Reshaping a minibinder against a JAB domain-containing protein from Bacteroidota

The starting design was a 70-residue minibinder that lay against a JAB domain-containing protein from Bacteroidota, touching it mainly through two strands and a loop. Every structure and outcome here was computed, and none was tested by experiment.

The target sequence: MMVVKRDKYIIHVSDEILSILDKYKQKNYQNESGGIILGSVYEDNNIYLSKLSEPNASDKSSRYSFERDKKTAQMIVNSEFYKSDGKVIYLGEWHTHPESNPSPSFTDIKMIKKQYKNNKINEDFLILLVQGIEKLYIGIYNDNQLIDK

The starting binder: DEEETTVYVFRTKGGKLLLSMPDATKEEAKAVKKKVEELLKKKDYESLRNLTIKVNGKTIKVRFREAPKQ

A model of the two together, with the target as the first chain:
């Protein structure tokens, strides 16, 4: 379990998520991996990240980009939402970078901003995870700001 | 034509609507939420059981659920 604070939010990253991120760490020659983040929101801005979708054959990737398949993502979100009686919801996006200490690119920021504008329907934030070789970037996008400290 | 999707709408005990729509546009999400809210106000549970909404050429099948009482 990893716990970080970002402004008023307390983000809990499960050991399952950390294990999946470690599994997909990107070596220099590999394409990016990525997917969606699922979890639950509790009182006092406690966010529990519980599941990542893993790359699948319908996703599109390159060394510098990852685009998860929308139909597959919708099916995964539906399944977790149904199984949890609405407790587990879509909370954001994850992908990998080949550098040791990753920072989101301009494209990554545009992507999460666009997702936030479309998905400000359940919560007033979305989470961005970027897994590097040595470190994990954890950001929360809220009110037109990506908060990573 | 791949303009059909199925989504869930869950009503919490507090009356909040949660949507399983990771790739919705603002217009799609608003339309789903508005229609579900409208039908709930009318107590039209029959329509909620088989709700389909068309937005900008996309067909959205809505599966409505609510929290158990108590």
């Amino acid at each position: 379990m990893m716990v970080v604070k970002r402004d008023k939010y307390i983000i809990h990253v499960s050991d399952e998520i950390l294990s999946i991120l470690d599994k997909y760490k990107q070596k220099n020659y590999q394409n990016e991996s990525g997917g969606i983040i699922l979890g639950s929101v509790y009182e006092d801005n406690n966010i529990y990240l519980s599941k990542l979708s893993e790359p699948n054959a319908s996703d599109k990737s390159s060394r510098y980009s990852f685009e998860r398949d929308k139909k597959t993502a919708q099916m995964i979100v539906n399944s977790e939402f149904y199984k949890s009686d609405g407790k587990v919801i879509y909370l954001g996006e994850w992908h990998t970078h080949p550098e040791s200490n990753p920072s989101p690119s301009f494209t990554d920021i545009k992507m999460i901003k666009k997702q936030y504008k479309n998905n400000k329907i359940n919560e007033d934030f979305l989470i961005l995870l970027v897994q590097g070789i040595e470190k994990l970037y954890i950001g929360i996008y809220n009110d037109n700001q990506l908060i990573d400290k | 034509d791949e303009e059909e999707t199925t989504v869930y709408v869950f009503r919490t005990k507090g009356g909040k609507l949660l949507l399983s729509m990771p790739d919705a546009t603002k217009e799609e999400a608003k339309a789903v939420k508005k229609k579900v809210e409208e039908l709930l106000k009318k107590k039209d549970y029959e329509s909620l059981r088989n709700l389909t909404i068309k937005v900008n050429g996309k067909t959205i099948k809505v599966r409505f659920r609510e929290a158990p009482k108590q």

On the binder's first strand, Tyr8 and Phe10 rested around Phe81 of a target helix. The second strand, carrying Lys16, Leu18 and Leu19, ran beside the target loop containing Ile121, Asn122 and Glu123. The following binder loop brought Ser20 and Pro22 against the target helix and Asp23 to the target's Arg68. Each mutant was made from the best design so far, the baseline, and compared with it.

We began with Thr25→Arg, and the predicted verdict was strongly destabilizing for binding. The binder's Thr25, in a loop, had only grazed the target's Asn118, yet the mutant could not be placed reliably. A long, positive side chain may have been unwelcome near the target's Lys117 and Lys120, but the contacts did not explain so large a loss.

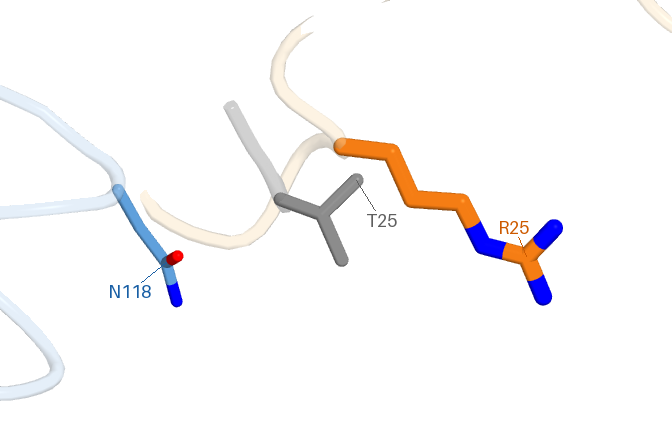
Thr25→Arg near the target's Asn118, with the old side chain gray, the new one orange and target residues blue. The close-ups each come from a single predicted structure, whose polar contacts are dashed; the text goes by what most predictions agree on, which may be fewer bonds.

With Lys16→Leu, the complex was expected to form far less readily. The lysine, on the second strand, had made a salt bridge with the target's Glu123 and a hydrogen bond to the backbone of Asn122. A leucine side chain can do neither, which probably explains why no dependable binding arrangement emerged.

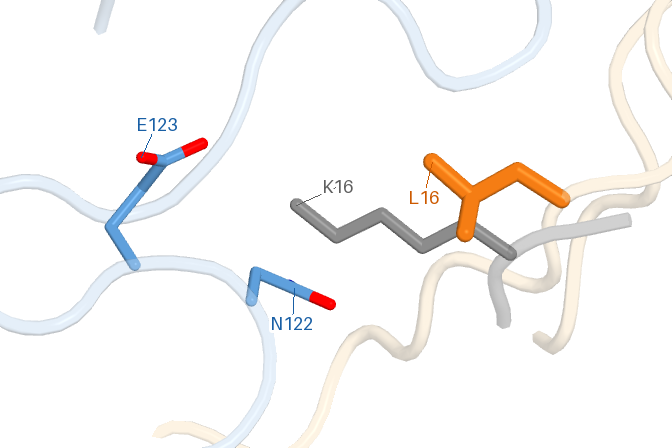
Lys16→Leu beside the target's Asn122 and Glu123.

The complex bearing Ser20→Leu was predicted to be much looser than the baseline. The serine had lain against the target's Phe81, with hydrogen bonds to Asn78 and, through the backbone, Gln74. The mutant's position was uncertain, suggesting that this spot had little room for a larger, nonpolar group.

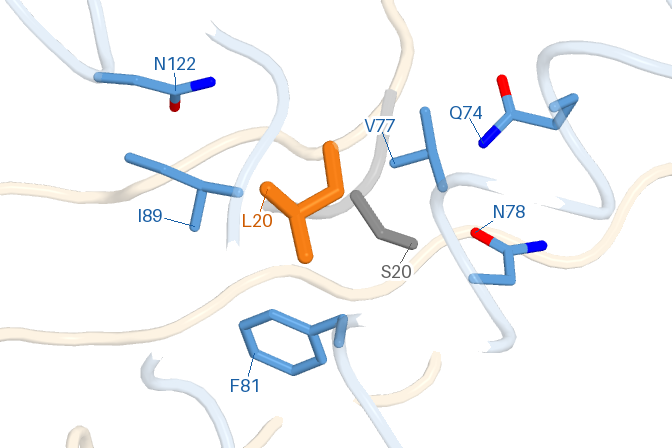
Ser20→Leu among the target's Gln74, Val77, Asn78 and Phe81.

With Pro22→Asp and Ala24→Ser in place, the modelled binder fell far short of the baseline. The proline had nestled against the target's Gln74, Val77 and Tyr90, while the alanine had merely brushed Asn118. No convincing complex was found. Putting a charge on that largely hydrophobic patch was a plausible cause, though the two changes were not separated.

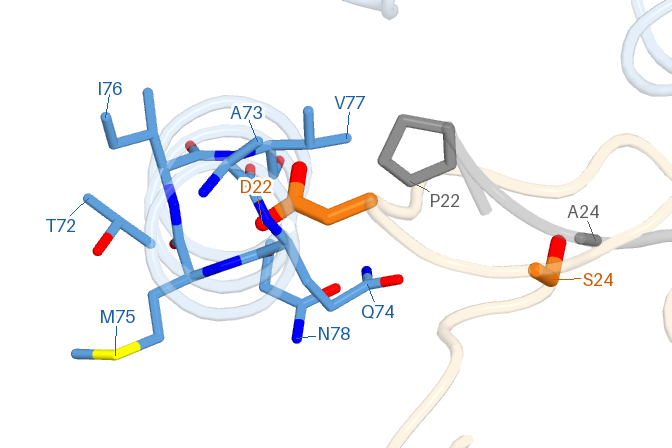
Pro22→Asp and Ala24→Ser, laid onto the baseline's pose, with the target's Ala73, Gln74 and Val77.

Next came Leu18→Met with Lys33→Phe, which underperformed the baseline in predicted binding. The leucine had sat against the target's Phe81 and Asn122, and the lysine, on the binder's first helix, had hardly reached Ile121. This mutant had no reliable placement either. Flexible methionine may have filled the leucine's space less well, but either change could have been responsible.

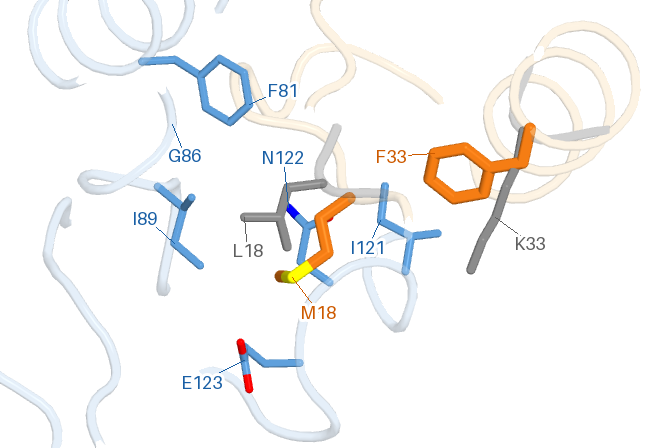
Leu18→Met and Lys33→Phe, laid onto the baseline's pose, near the target's Phe81, Ile121 and Asn122.

For Glu2→Lys with Ala29→Asn, the computed verdict was severely destabilizing. The glutamate had no lasting contact with the target, whereas the alanine, on the first helix, had leaned on the target's Ile121. With no trustworthy structure for the mutant, we could not tell whether the charge reversal or the polar group beside Ile121 mattered more.

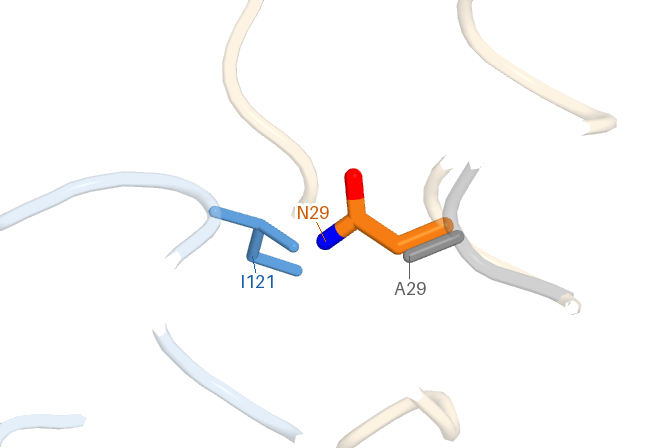
Ala29→Asn, laid onto the baseline's pose, beside the target's Ile121.

When the binder underwent Leu18→Phe, the complex was predicted to form less readily. The new ring kept the contact with the target's Asn122 and reached Ile89, but gave up the one with Phe81. Leucine's compact, branched shape seemed to suit that space better.

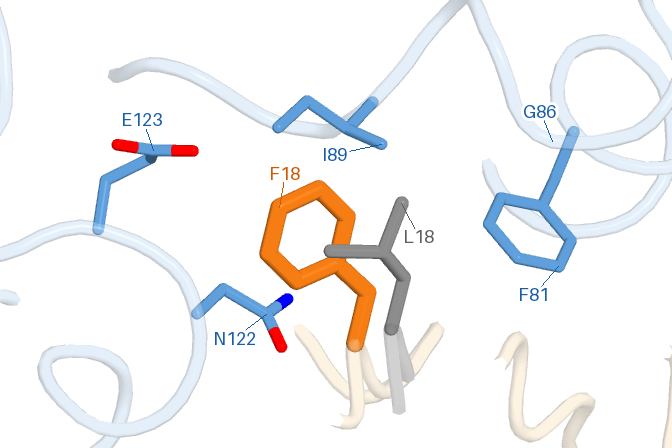
Leu18→Phe near the target's Phe81, Ile89 and Asn122.

The complex bearing Leu19→Phe was predicted to be tighter, and this mutant became the baseline. Like the leucine, the phenylalanine rested on the target's Ile121 and kept a backbone hydrogen bond to Asn122. Its broader face may have covered Ile121 more fully. Elsewhere, the binder's Asp23 gained a hydrogen bond to the target's Gln115, while Lys16 lost its bond to the Asn122 backbone.

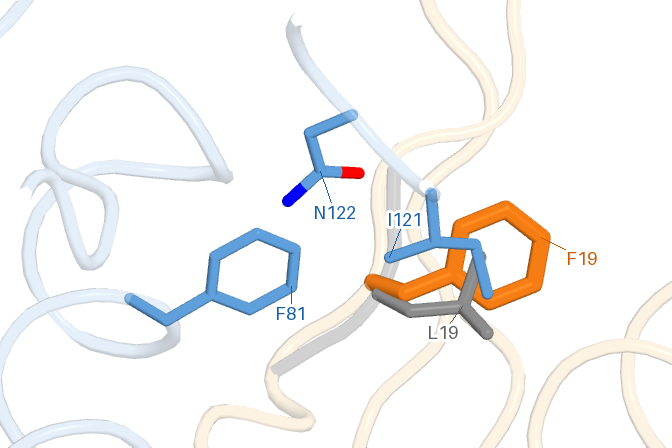
Leu19→Phe with the target's Phe81, Ile121 and Asn122.

With Ala29→Gln in place, the binder appeared in the model to bind less well than the baseline. The alanine now scarcely met the target's Ile121, whereas glutamine lay against it and hydrogen-bonded to the backbone of Asn118. However, the binder's Met21 lost a backbone hydrogen bond to the target's Asn119, and Asp23 lost its bond to Gln115. The local gain apparently came at the neighboring loop's expense.

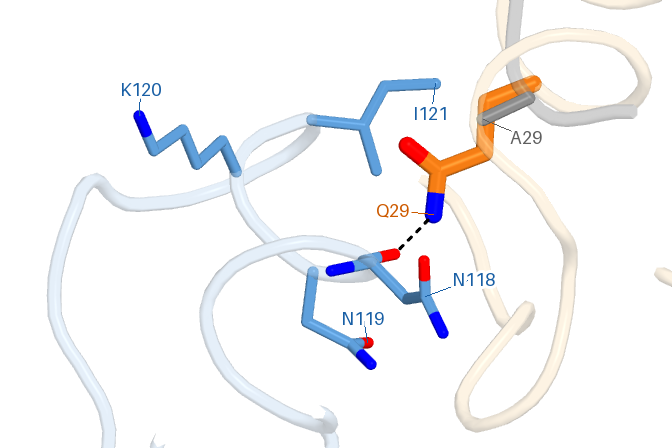
Ala29→Gln beside the target's Asn118, Asn119, Lys120 and Ile121.

Phe19→Trp together with Asp23→Asn stood far below the baseline in predicted binding. The phenylalanine had covered the target's Ile121, and the aspartate had paired with Arg68, touched Lys70 and hydrogen-bonded to Gln115. The mutant found no dependable position. Tryptophan may have been too bulky, and neutral asparagine cannot form a salt bridge, but their effects could not be disentangled.

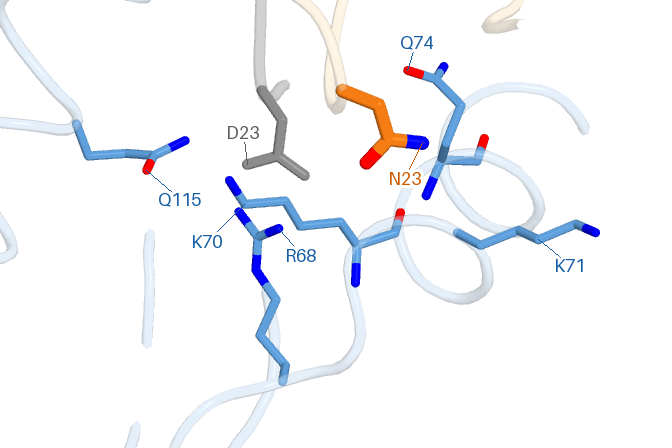
Asp23→Asn, laid onto the baseline's pose, near the target's Arg68, Lys70 and Gln115.

For Pro22→Ile, the predicted verdict was stabilizing, and the change joined Phe19 in the baseline. Isoleucine kept the proline's contacts with the target's Gln74, Val77 and Tyr90 and extended to Ile36, Arg68 and Ala73. Its backbone hydrogen-bonded to Gln74, where the proline's had bonded to Gln115 and Asn119. The target's Asn119 now bonded to the backbone of the binder's Asp23, having also let go of Met21. A larger hydrophobic side chain seemed to fill this patch better, although the binder's Leu18 lost touch with the target's Asn122.

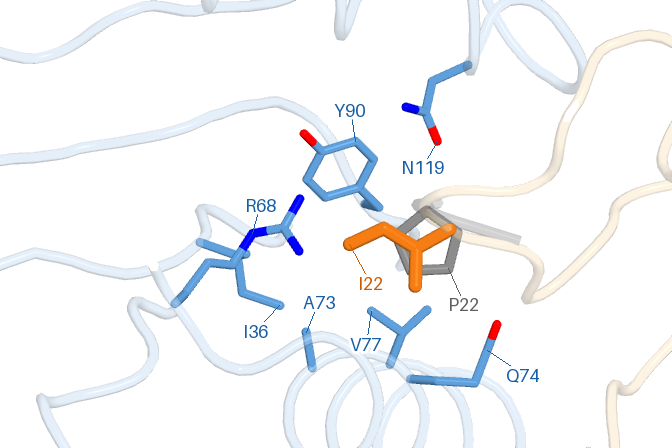
Pro22→Ile among the target's Ile36, Arg68, Ala73, Gln74, Val77 and Tyr90.

After Phe10→Thr, the complex was expected to form about as readily, so the baseline stayed. Threonine held on to the target's Phe81 and Gly86 but not Asp85, which the binder's Pro68 now touched. The binder's Leu18 also regained the target's Asn122, and Ser20 reached Val77. An aromatic ring seemed dispensable here, perhaps because other contacts compensated.

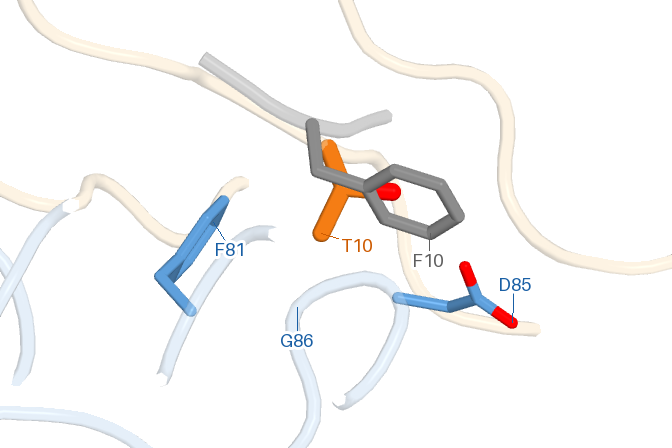
Phe10→Thr beside the target's Phe81, Asp85 and Gly86.

The complex bearing Phe10→Ile and Ala29→Gln was predicted to be tighter than the baseline, and both changes were carried forward. Isoleucine preserved the ring's contacts with the target's Phe81, Asp85 and Gly86. Where alanine had touched only Ile121, glutamine lay against Asn118 and Ile121 and hydrogen-bonded to the backbone of Lys117, Asn118, Lys120 and Ile121. The binder's Leu18 and Pro68 picked up the target's Asn122 and Asp85, respectively, while Ile22 lost Ile36.

The same glutamine had been unfavorable earlier, when the binder still had Pro22 and Phe10. Its amide may have met the target's backbone better in the new setting, but neither change was tried alone on this baseline, so the credit belonged to the pair.

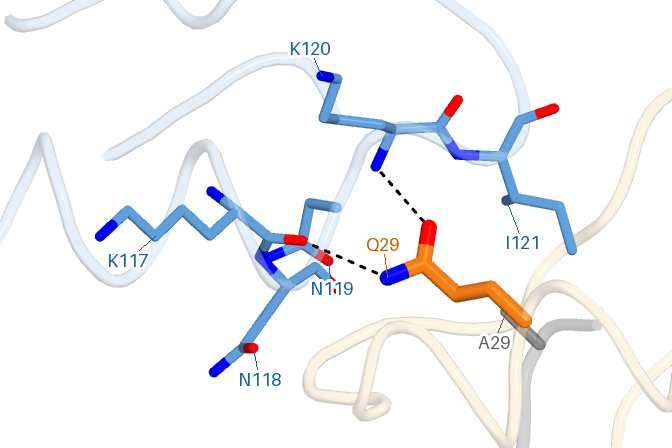
Ala29→Gln with the target's Lys117, Asn118, Asn119, Lys120 and Ile121.

With Asp23→Gln in place, the modelled binder underperformed the baseline. The aspartate had made a salt bridge with the target's Arg68, a hydrogen bond to Gln115 and a backbone hydrogen bond to Asn119. Glutamine hydrogen-bonded to Arg68 and lay against it and Lys70, but lost the rest. This positively charged corner seemed to prefer a short, negative side chain.

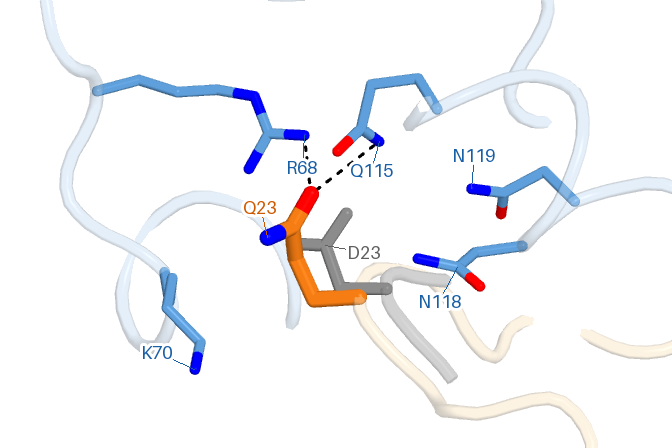
Asp23→Gln near the target's Arg68, Lys70, Gln115 and Asn119.

Val7→Tyr with Gln29→Tyr ranked far beneath the baseline in predicted binding. On the first strand, Tyr7 settled against the target's Gln74, which valine had only skimmed. Tyr29 still touched the target's Ile121 but made none of the glutamine's hydrogen bonds. The binder also lost Lys16's salt bridge to Glu123 and Ala24's backbone bond to Asn118. A looser hold on that stretch of the target was a likely cause, though Tyr7 may have contributed.

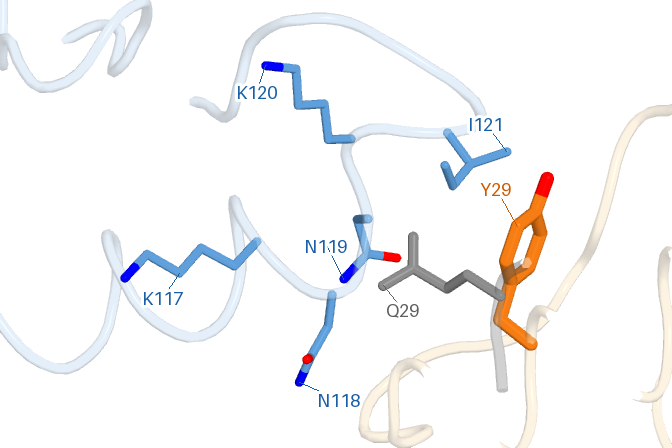
Gln29→Tyr beside the target's Lys117, Asn118, Lys120 and Ile121.

For Ser20→Asn, the computed verdict was strongly destabilizing. Asparagine kept the serine's hydrogen bonds to the target's Gln74 and Asn78 and its contact with Phe81, and it reached Val77. Farther along, however, the binder's Asp23 and Ala24 lost their backbone bonds to the target's Asn119 and Asn118, and Leu18 slipped off Asn122. Since leucine had also fared badly here, size was probably the problem, with the extra bulk displacing the loop.

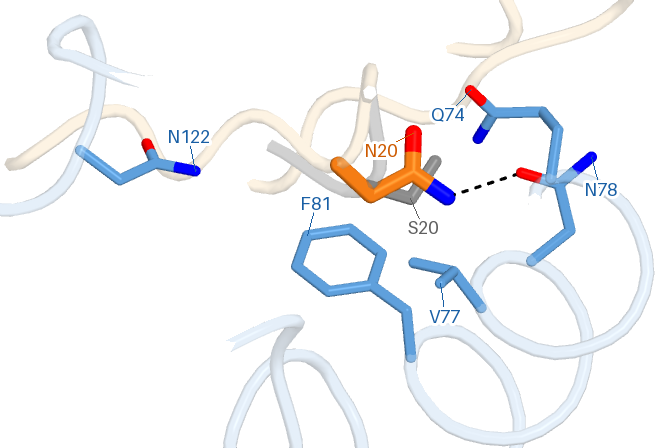
Ser20→Asn among the target's Gln74, Val77, Asn78 and Phe81.

The best design overall therefore carried Phe10→Ile, Leu19→Phe, Pro22→Ile and Ala29→Gln. Its predicted binding was far better than the starting design's, and its interface was modelled with confidence.

Its sequence: DEEETTVYVIRTKGGKLLFSMIDATKEEQKAVKKKVEELLKKKDYESLRNLTIKVNGKTIKVRFREAPKQ

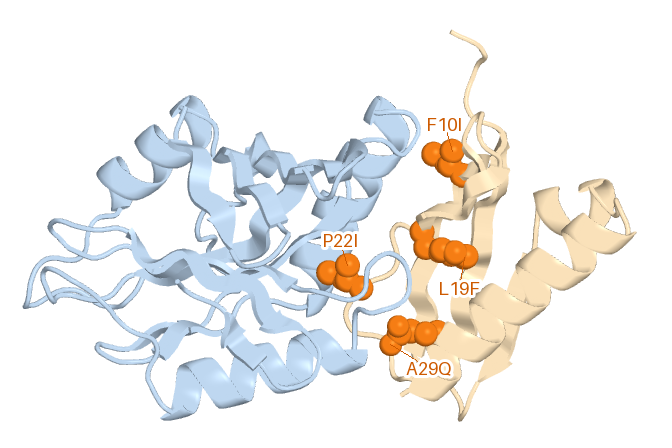
The whole final complex, with the target pale blue, the binder pale orange and the side chains that differ from the start as orange spheres.

So what did this target want? The predictions favored hydrophobic side chains of well-matched size: leucine at binder position 18 against the target's Phe81, phenylalanine at 19 over Ile121, and isoleucine at 22 against Ala73, Val77 and Tyr90. The binder's Tyr8, never varied, also rested on Phe81, while nearby position 10 tolerated smaller, branched residues. Around these, the predictions favored lysine at 16 for the target's Glu123, aspartate at 23 for Arg68, and a small serine at 20 by Asn78. Glutamine at 29 suited the target's backbone from Lys117 to Ile121, but was favored only alongside Ile10 and Ile22.

The predictions argued against enlarging position 20, removing the charge at 16 or 23, and placing phenylalanine at 18 or arginine at 25. Aspartate at 22, tryptophan at 19 and tyrosine at 29 were also suspect, although each was seen only with another change. Above all, the predictions favored added contacts that left the binder's loop hydrogen-bonded to the target.